# Tuning a minibinder against a Myxococcia thioesterase domain-containing protein

The target is a thioesterase domain-containing protein from Myxococcia.

Target sequence: MSQENSDFNTALGIKSERSEDGVCEMTLDVDARHMSIAQRVHGGVFFTMLDTAMGSAVASTLEEGRGCATIEAKINYFRPVQQGRIRVIARCVNKSRRTAYTEGEVLDAEDRLICKGTGTFMLTETMTQKEREGG

Starting binder: SEAAEVEEVQERSQEILILNFKALRAHNNGNKALAMEYLEEIASRLEELIAIAEGYLAGMTEPALKETMESLLDQAKETLSNTQEYIAKQKAKQ

Modelled complex:
């Protein structure tokens, strides 16, 4: 399990530092792939990081095989990033039978706040053999 | 222009990054089949991006743009290698 997750993260080039107990922390070393022509990290990178981390935080509270799907996510941008390591920290704030509410933030290498987000997720059921085979 | 060539490779890289996060999300949700589908798509797009970037790089003369393209190419090759290795390992387990 842990080694498989580490191997998967290595394949993606994204480092998942923590995904447990309703908390997810991920890091990304900024490079040319993440930049816009304006010489700063594209806003879509931040949104995708937040959405993924918030969803993973929810998933970490669920039985194996269960997951979640984003219903709604909002983000507020505060500061640009041009280089260095960025870190997203997300947590599941509230969970009910069918939904979960989350919050998260992205920080730069000096722990300055880059953006904040919130999200609502629908909780999904354990994957079945038919669902696996049908995609 | 050389700037437009770098921009195209950057845009393709950003599209692949979105797929990387989708694969991670699927994996974390326990949907390993979907995660593998994303990884295979990522590898395919990385192969295409590398070919395009190598073609552009051969004709580039602007030092800063050339350095950026070289970095994009190096990162893409490393990611492709890691992705292909992971895919091969997972298929051997099946």
């Amino acid at each position: 399990m842990s080694q498989e997750n580490s191997d998967f993260n290595t394949a993606l080039g994204i480092k998942s530092e923590r995904s447990e107990d309703g908390v997810c922390e991920m890091t990304l070393d900024v490079d040319a792939r993440h930049m816009s022509i304006a010489q700063r990290v594209h806003g879509g990178v931040f949104f995708t990081m937040l959405d993924t981390a918030m969803g993973s935080a929810v998933a970490s509270t669920l039985e194996e095989g269960r997951g979640c799907a984003t219903i709604e996510a909002k983000i507020n941008y505060f500061r640009p990033v041009q280089q260095g390591r960025i870190r997203v920290i997300a947590r599941c704030v509230n969970k009910s039978r069918r939904t979960a509410y989350t919050e998260g933030e992205v920080l730069d290498a000096e722990d300055r706040l880059i953006c904040k987000g919130t999200g609502t997720f629908m909780l999904t059921e354990t994957m079945t053999q038919k669902e696996r085979e049908g995609g | 222009s050389e700037a437009a060539e770098v921009e195209e490779v950057q845009e393709r890289s950003q599209e692949i990054l979105i797929l990387n996060f989708k694969a991670l999300r699927a994996h974390n949700n326990g949907n390993k089949a979907l995660a593998m589908e994303y990884l295979e798509e990522i590898a395919s797009r990385l192969e295409e991006l590398i070919a395009i970037a190598e073609g552009y790089l051969a004709g580039m003369t602007e030092p800063a743009l050339k350095e950026t393209m070289e970095s994009l190419l190096d990162q893409a090759k490393e990611t492709l290698s890691n992705t292909q290795e992971y895919i091969a390992k997972q298929k051997a387990k099946q």

All structures and outcomes here are computed predictions rather than measurements, and real binding may differ.

## 1. Position 75

What happens if we swap Q to K at position 75, in the binder's third helix?

Prediction: The mutant scores above the starting design. Both side chains rest against the target's D31 and R33, but lysine brings a positive charge, which plausibly suits the acidic D31. The binder's V6 and Q10 also gain contact with the target's I37 and S36, respectively. This mutant becomes the parent sequence.

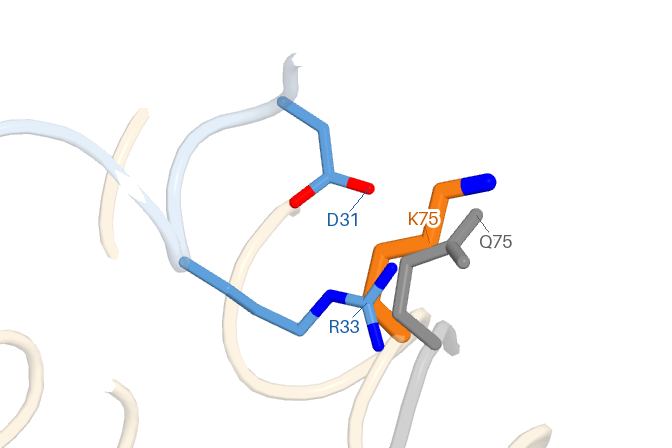
Q to K at position 75 beside D31 and R33, with the old side chain gray, the new one orange and target residues blue. Throughout, dashed lines are the polar contacts of just the one model drawn; the text counts only contacts that most of the models share.

## 2. Position 10

How does Q to R at position 10, in the first helix, compare?

Prediction: It is expected to hurt. Glutamine hydrogen-bonds to the target backbone at A32, M35 and I37, whereas arginine only brushes that loop. The compact amide probably fits these backbone groups in a way the longer side chain cannot. Q10 stays.

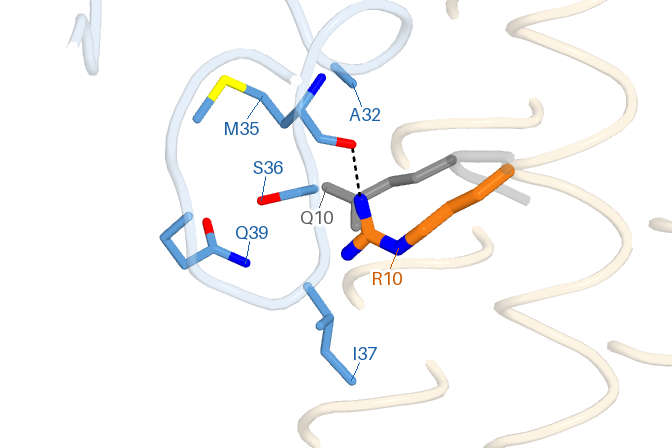
Q to R at position 10, with the target's A32, M35, S36, I37 and Q39.

## 3. Position 3

What about A to Y at position 3, near the start of the first helix?

Prediction: The mutant scores about level with the parent sequence. Tyrosine settles against the target's I37, which alanine hardly reaches. However, the binder's Q14 loses its hydrogen bond to the backbone of the target's M35, perhaps offsetting the gain. The swap is set aside.

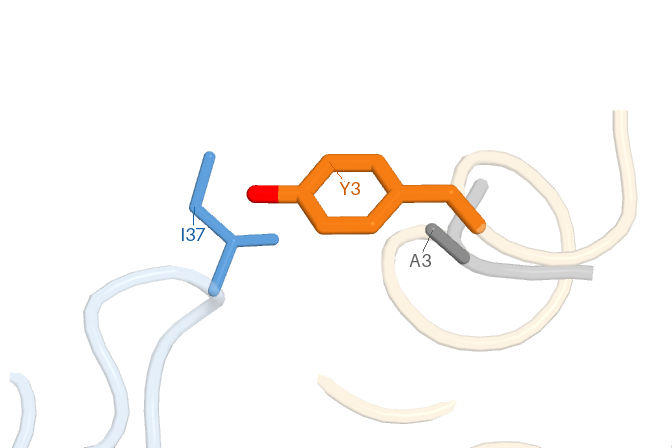
A to Y at position 3, with the target's I37.

## 4. Position 90

Does Q to K at position 90, late in the third helix, change anything?

Prediction: The score hardly moves. Lysine forms a salt bridge with the target's E4, which glutamine only grazes, and other contacts come and go. A charge pair at the rim may be worth little because water competes for both partners. Q90 remains.

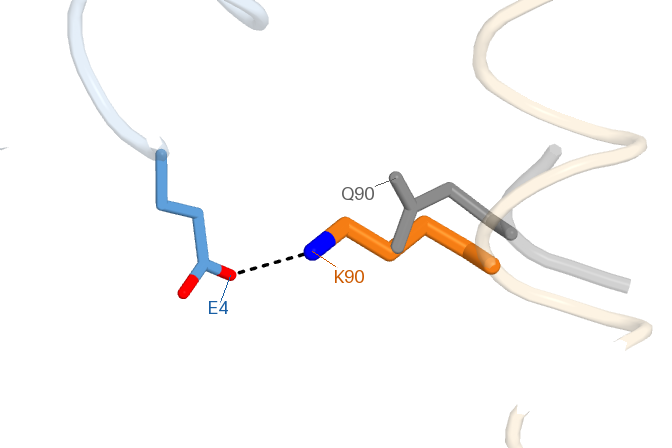
Q to K at position 90, with the target's E4.

## 5. Position 86

How does the binder fare with Y to V at position 86, in the third helix?

Prediction: This mutant is inferior by the score. Tyrosine lies across D7, F8 and A11 on the target's first helix, while valine reaches only A11. The smaller side chain likely leaves too much of that surface uncovered, so the parent sequence keeps Y86.

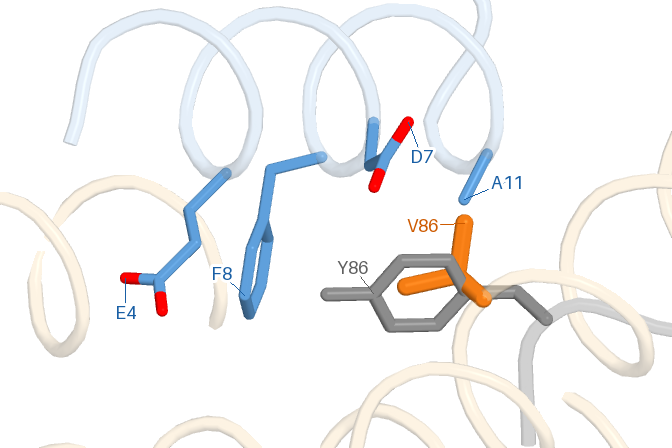
Y to V at position 86, with the target's E4, D7, F8 and A11.

## 6. Position 32

What follows from K to D at position 32, in the second helix?

Prediction: Little difference is expected. Lysine's salt bridge with the target's E4 disappears, and aspartate finds no lasting partner. The binder's K93 pairs with E4 instead, so the original bridge may be replaceable or simply unimportant. The swap is not kept.

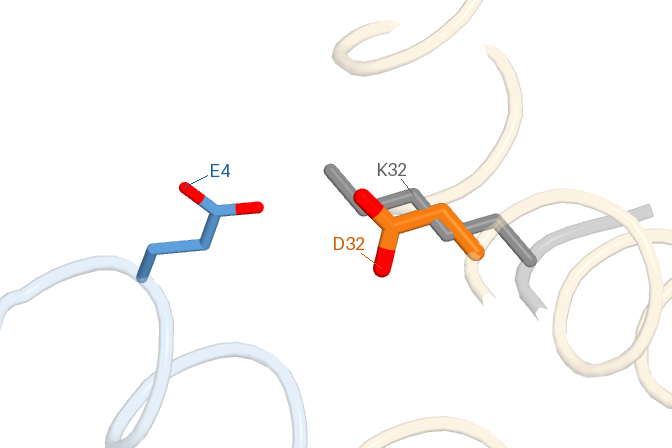
K to D at position 32, with the target's E4.

## 7. Position 13

What does S to P at position 13, within the first helix, do?

Prediction: It scores below the parent sequence. Both residues touch the target's R33, but the neighbouring binder residue Q14 trades its hydrogen bond to the target's M35 backbone for one to H42. Proline lacks the backbone NH that a helix relies on and may distort this stretch. S13 stays.

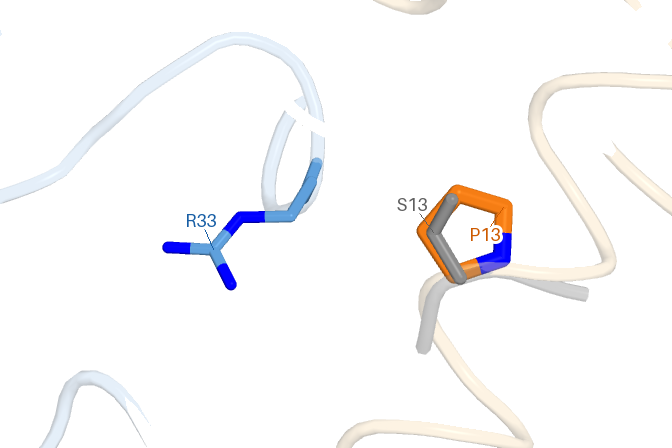
S to P at position 13, with the target's R33.

## 8. Position 7

Suppose we swap E to R at position 7, also in the first helix. What then?

Prediction: The swap is expected to hurt and is dropped. Arginine leans on the target's I37, which glutamate scarcely meets, while the binder's Q10, F21 and A23 lose contact with the target's S36, M26 and L12, respectively. These scattered changes offer no clear explanation.

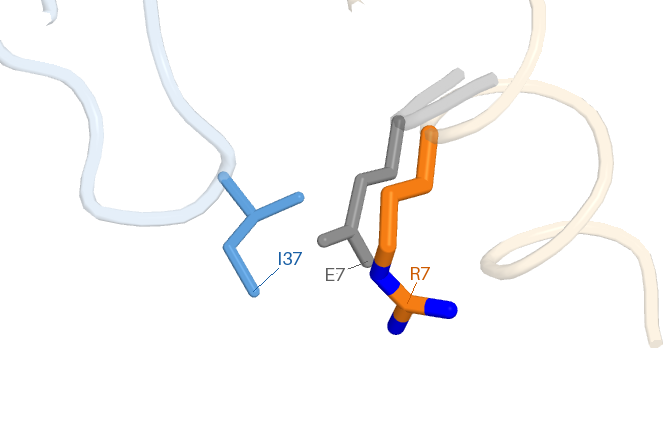
E to R at position 7, with the target's I37.

## 9. Position 32

How does K to R at position 32 of the binder turn out?

Prediction: Mutant and parent sequence score much the same. Arginine keeps the positive charge, yet loses the bridge to the target's E4 and makes no persistent contact. Since aspartate is tolerated too, this side chain's charge seems to matter little. K32 is retained.

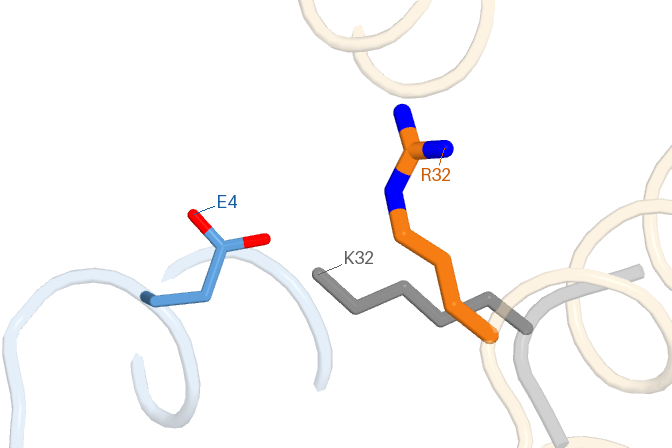
K to R at position 32, with the target's E4.

## 10. Position 14

What is the effect of Q to E at position 14, in the first helix?

Prediction: By the score, the mutant is inferior. Glutamine touches the target's H42 and hydrogen-bonds to the M35 backbone, whereas glutamate bonds to H42 instead. A charged glutamate cannot donate a hydrogen bond and is costly to shield from water, and either could explain the decline. Q14 stays.

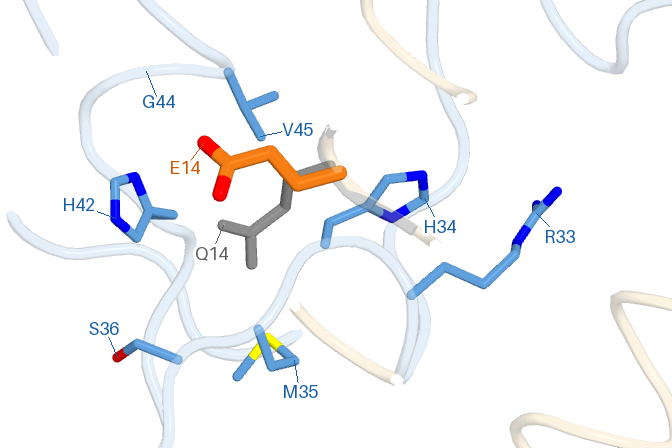
Q to E at position 14, with target residues including H34, M35, H42 and V45.

## 11. Position 21

Where does F to W at position 21, in the first helix, leave the design?

Prediction: It scores far below the parent sequence. Phenylalanine nestles among the target's I14, M26, T48, M49 and T52, while tryptophan loses M26 and T52. The larger ring probably fits this mostly nonpolar pocket badly and shifts the helix, since the binder's V6 and Q10 also lose contacts. F21 is kept.

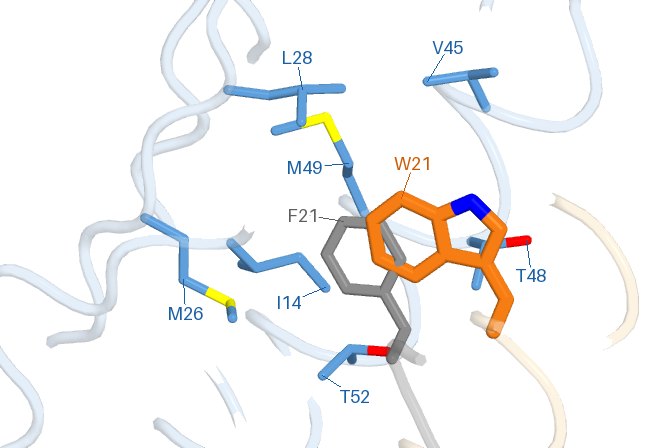
F to W at position 21, with target residues including I14, M26, T48, M49 and T52.

## 12. Position 79

How about T to Q at position 79, in the third helix?

Prediction: The mutant is superior by the score. Threonine and glutamine both hydrogen-bond to the target's R33, and the binder's V6 and Q10 actually give up some contacts. Glutamine generally suits a helix better than threonine does, but the contacts themselves do not account for the gain. The swap joins K75 in the parent sequence.

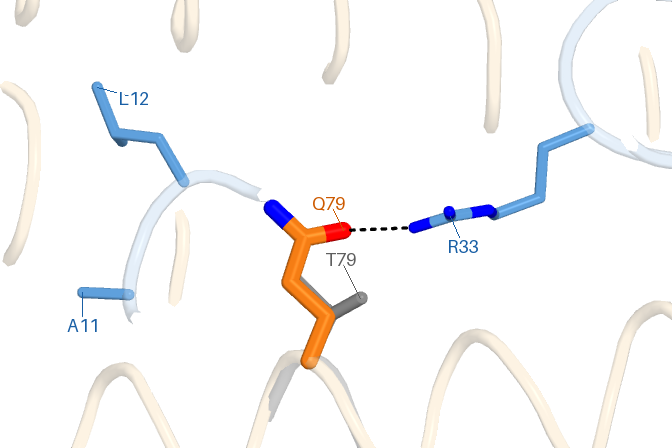
T to Q at position 79, with the target's A11, L12 and R33.

## 13. Position 75

What comes of K to D at position 75 of the binder?

Prediction: This swap is expected to hurt. Aspartate still touches the target's D31 and R33 and adds a hydrogen bond to the A32 backbone, but it puts a negative charge beside D31. Lysine outscores both glutamine and aspartate here, which suggests that complementing D31 matters. K75 remains.

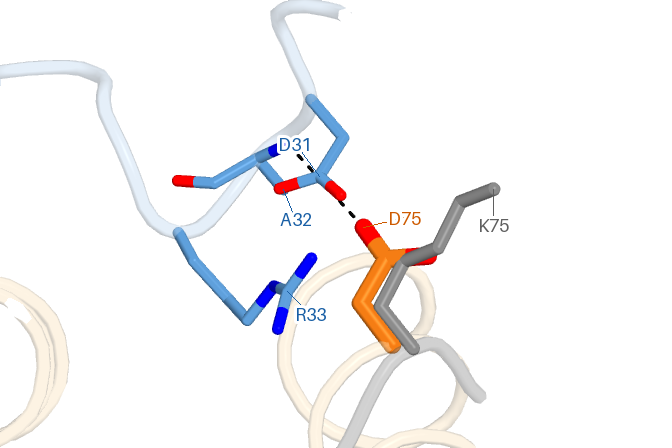
K to D at position 75, with the target's D31, A32 and R33.

## 14. Position 17

How does L to F at position 17, in the first helix, perform?

Prediction: It is expected to help. Leucine touches the target's H34 and V45, and phenylalanine keeps those while reaching L28, T48 and M49. The ring likely fills nonpolar space that leucine leaves open. Among other shifts, the binder's N29 gains a hydrogen bond to the target's C68 backbone. F17 enters the parent sequence.

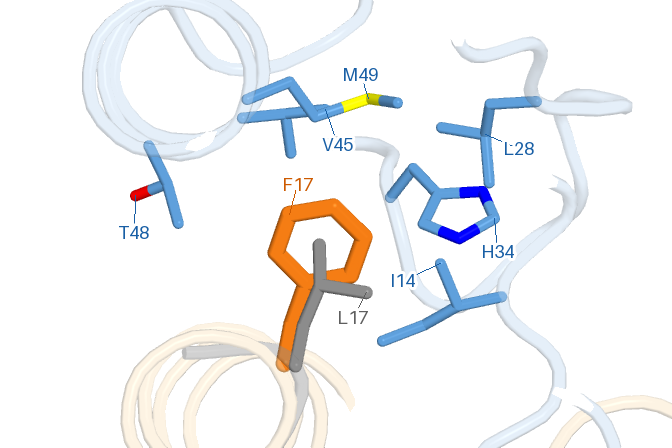
L to F at position 17, with the target's I14, L28, H34, V45, T48 and M49.

## 15. Position 33

Does A to G at position 33, in the second helix, make a difference?

Prediction: The score is essentially unchanged. Alanine's backbone hydrogen-bonds to that of the target's R132, whereas glycine only skims R132 and E133. The binder's Q14 regains its bond to the target's M35, which lapsed when F17 came in, and this may compensate. A33 stays.

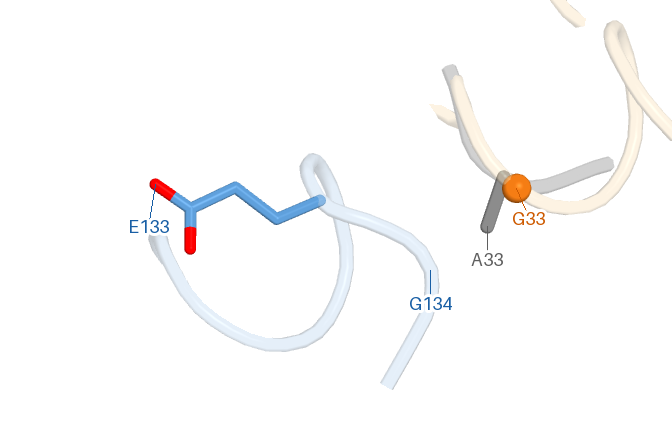
A to G at position 33, with the target's E133 and G134.

## 16. Position 31

What happens with N to D at position 31, in the loop between the binder's first and second helices?

Prediction: The mutant roughly ties with the parent sequence. Asparagine rests on the target's M127, while aspartate has only glancing contact with M127 and R132. The binder's Q14 again recovers its bond to the target's M35. This loop contact appears to count for little, and the swap is not adopted.

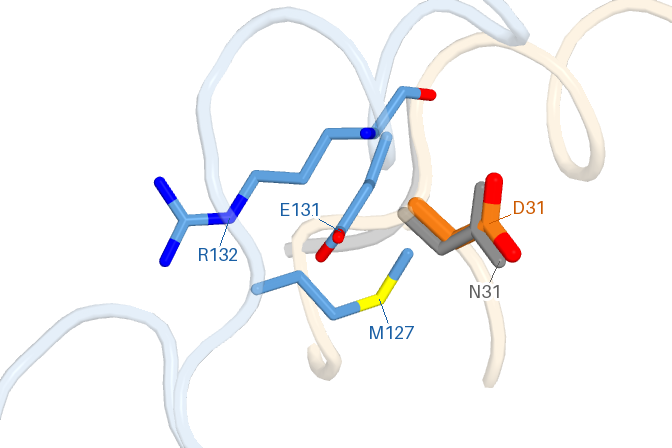
N to D at position 31, with the target's M127, E131 and R132.

## 17. Position 35

What results from A to Y at position 35, in the second helix?

Prediction: The mutant is far inferior by the score. Either residue touches the target's F8, but with tyrosine the binder's A23 loses F8, and its H27 loses the target's E4 and N5. The bulky ring probably crowds the target's first helix out of place. A35 is kept.

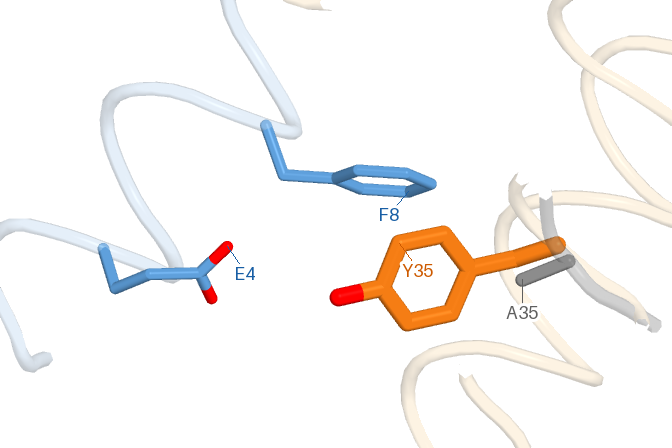
A to Y at position 35, with the target's E4 and F8.

## The best design

The best design carries Q to K at position 75, T to Q at position 79 and L to F at position 17. It scores far above the starting design, and its interface is predicted with confidence.

Final binder: SEAAEVEEVQERSQEIFILNFKALRAHNNGNKALAMEYLEEIASRLEELIAIAEGYLAGMTEPALKETMESLLDKAKEQLSNTQEYIAKQKAKQ

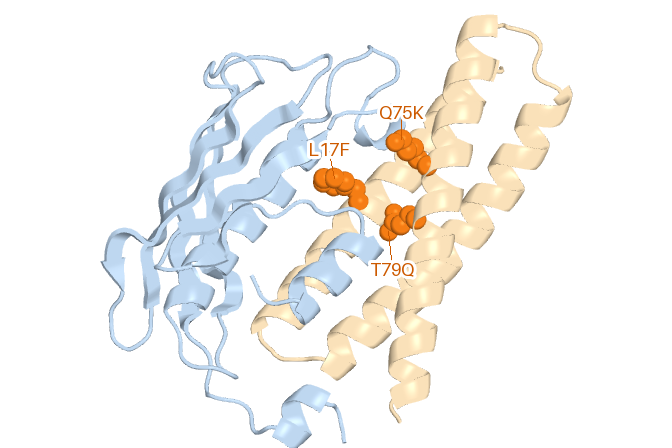
The final complex, with the target pale blue, the binder pale orange and the changed side chains as orange spheres.

## What this target wants

The predictions favor phenylalanine at binder positions 17 and 21, filling the largely nonpolar surface around the target's I14, L28, V45, T48 and M49. Near the target's F8, they favor a large aromatic at binder position 86 but a small residue at 35.

Among polar positions, the favored binder residues are glutamine at 10 and 14, facing the target's A32 to H42 stretch, and lysine at 75, which forms a salt bridge with the target's D31 in the final model. Glutamine is also preferred at 79, although it shows no steady target contact in that model. The binder's R25 and H27, never swapped, bond to the target's D51 and N5, respectively.

The largest predicted penalties come from tryptophan at binder position 21 and tyrosine at 35. Also disfavored are aspartate at 75, glutamate at 14, proline at 13, valine at 86 and arginine at 7 or 10. The swaps tried at positions 3, 31, 32, 33 and 90 are expected to change little.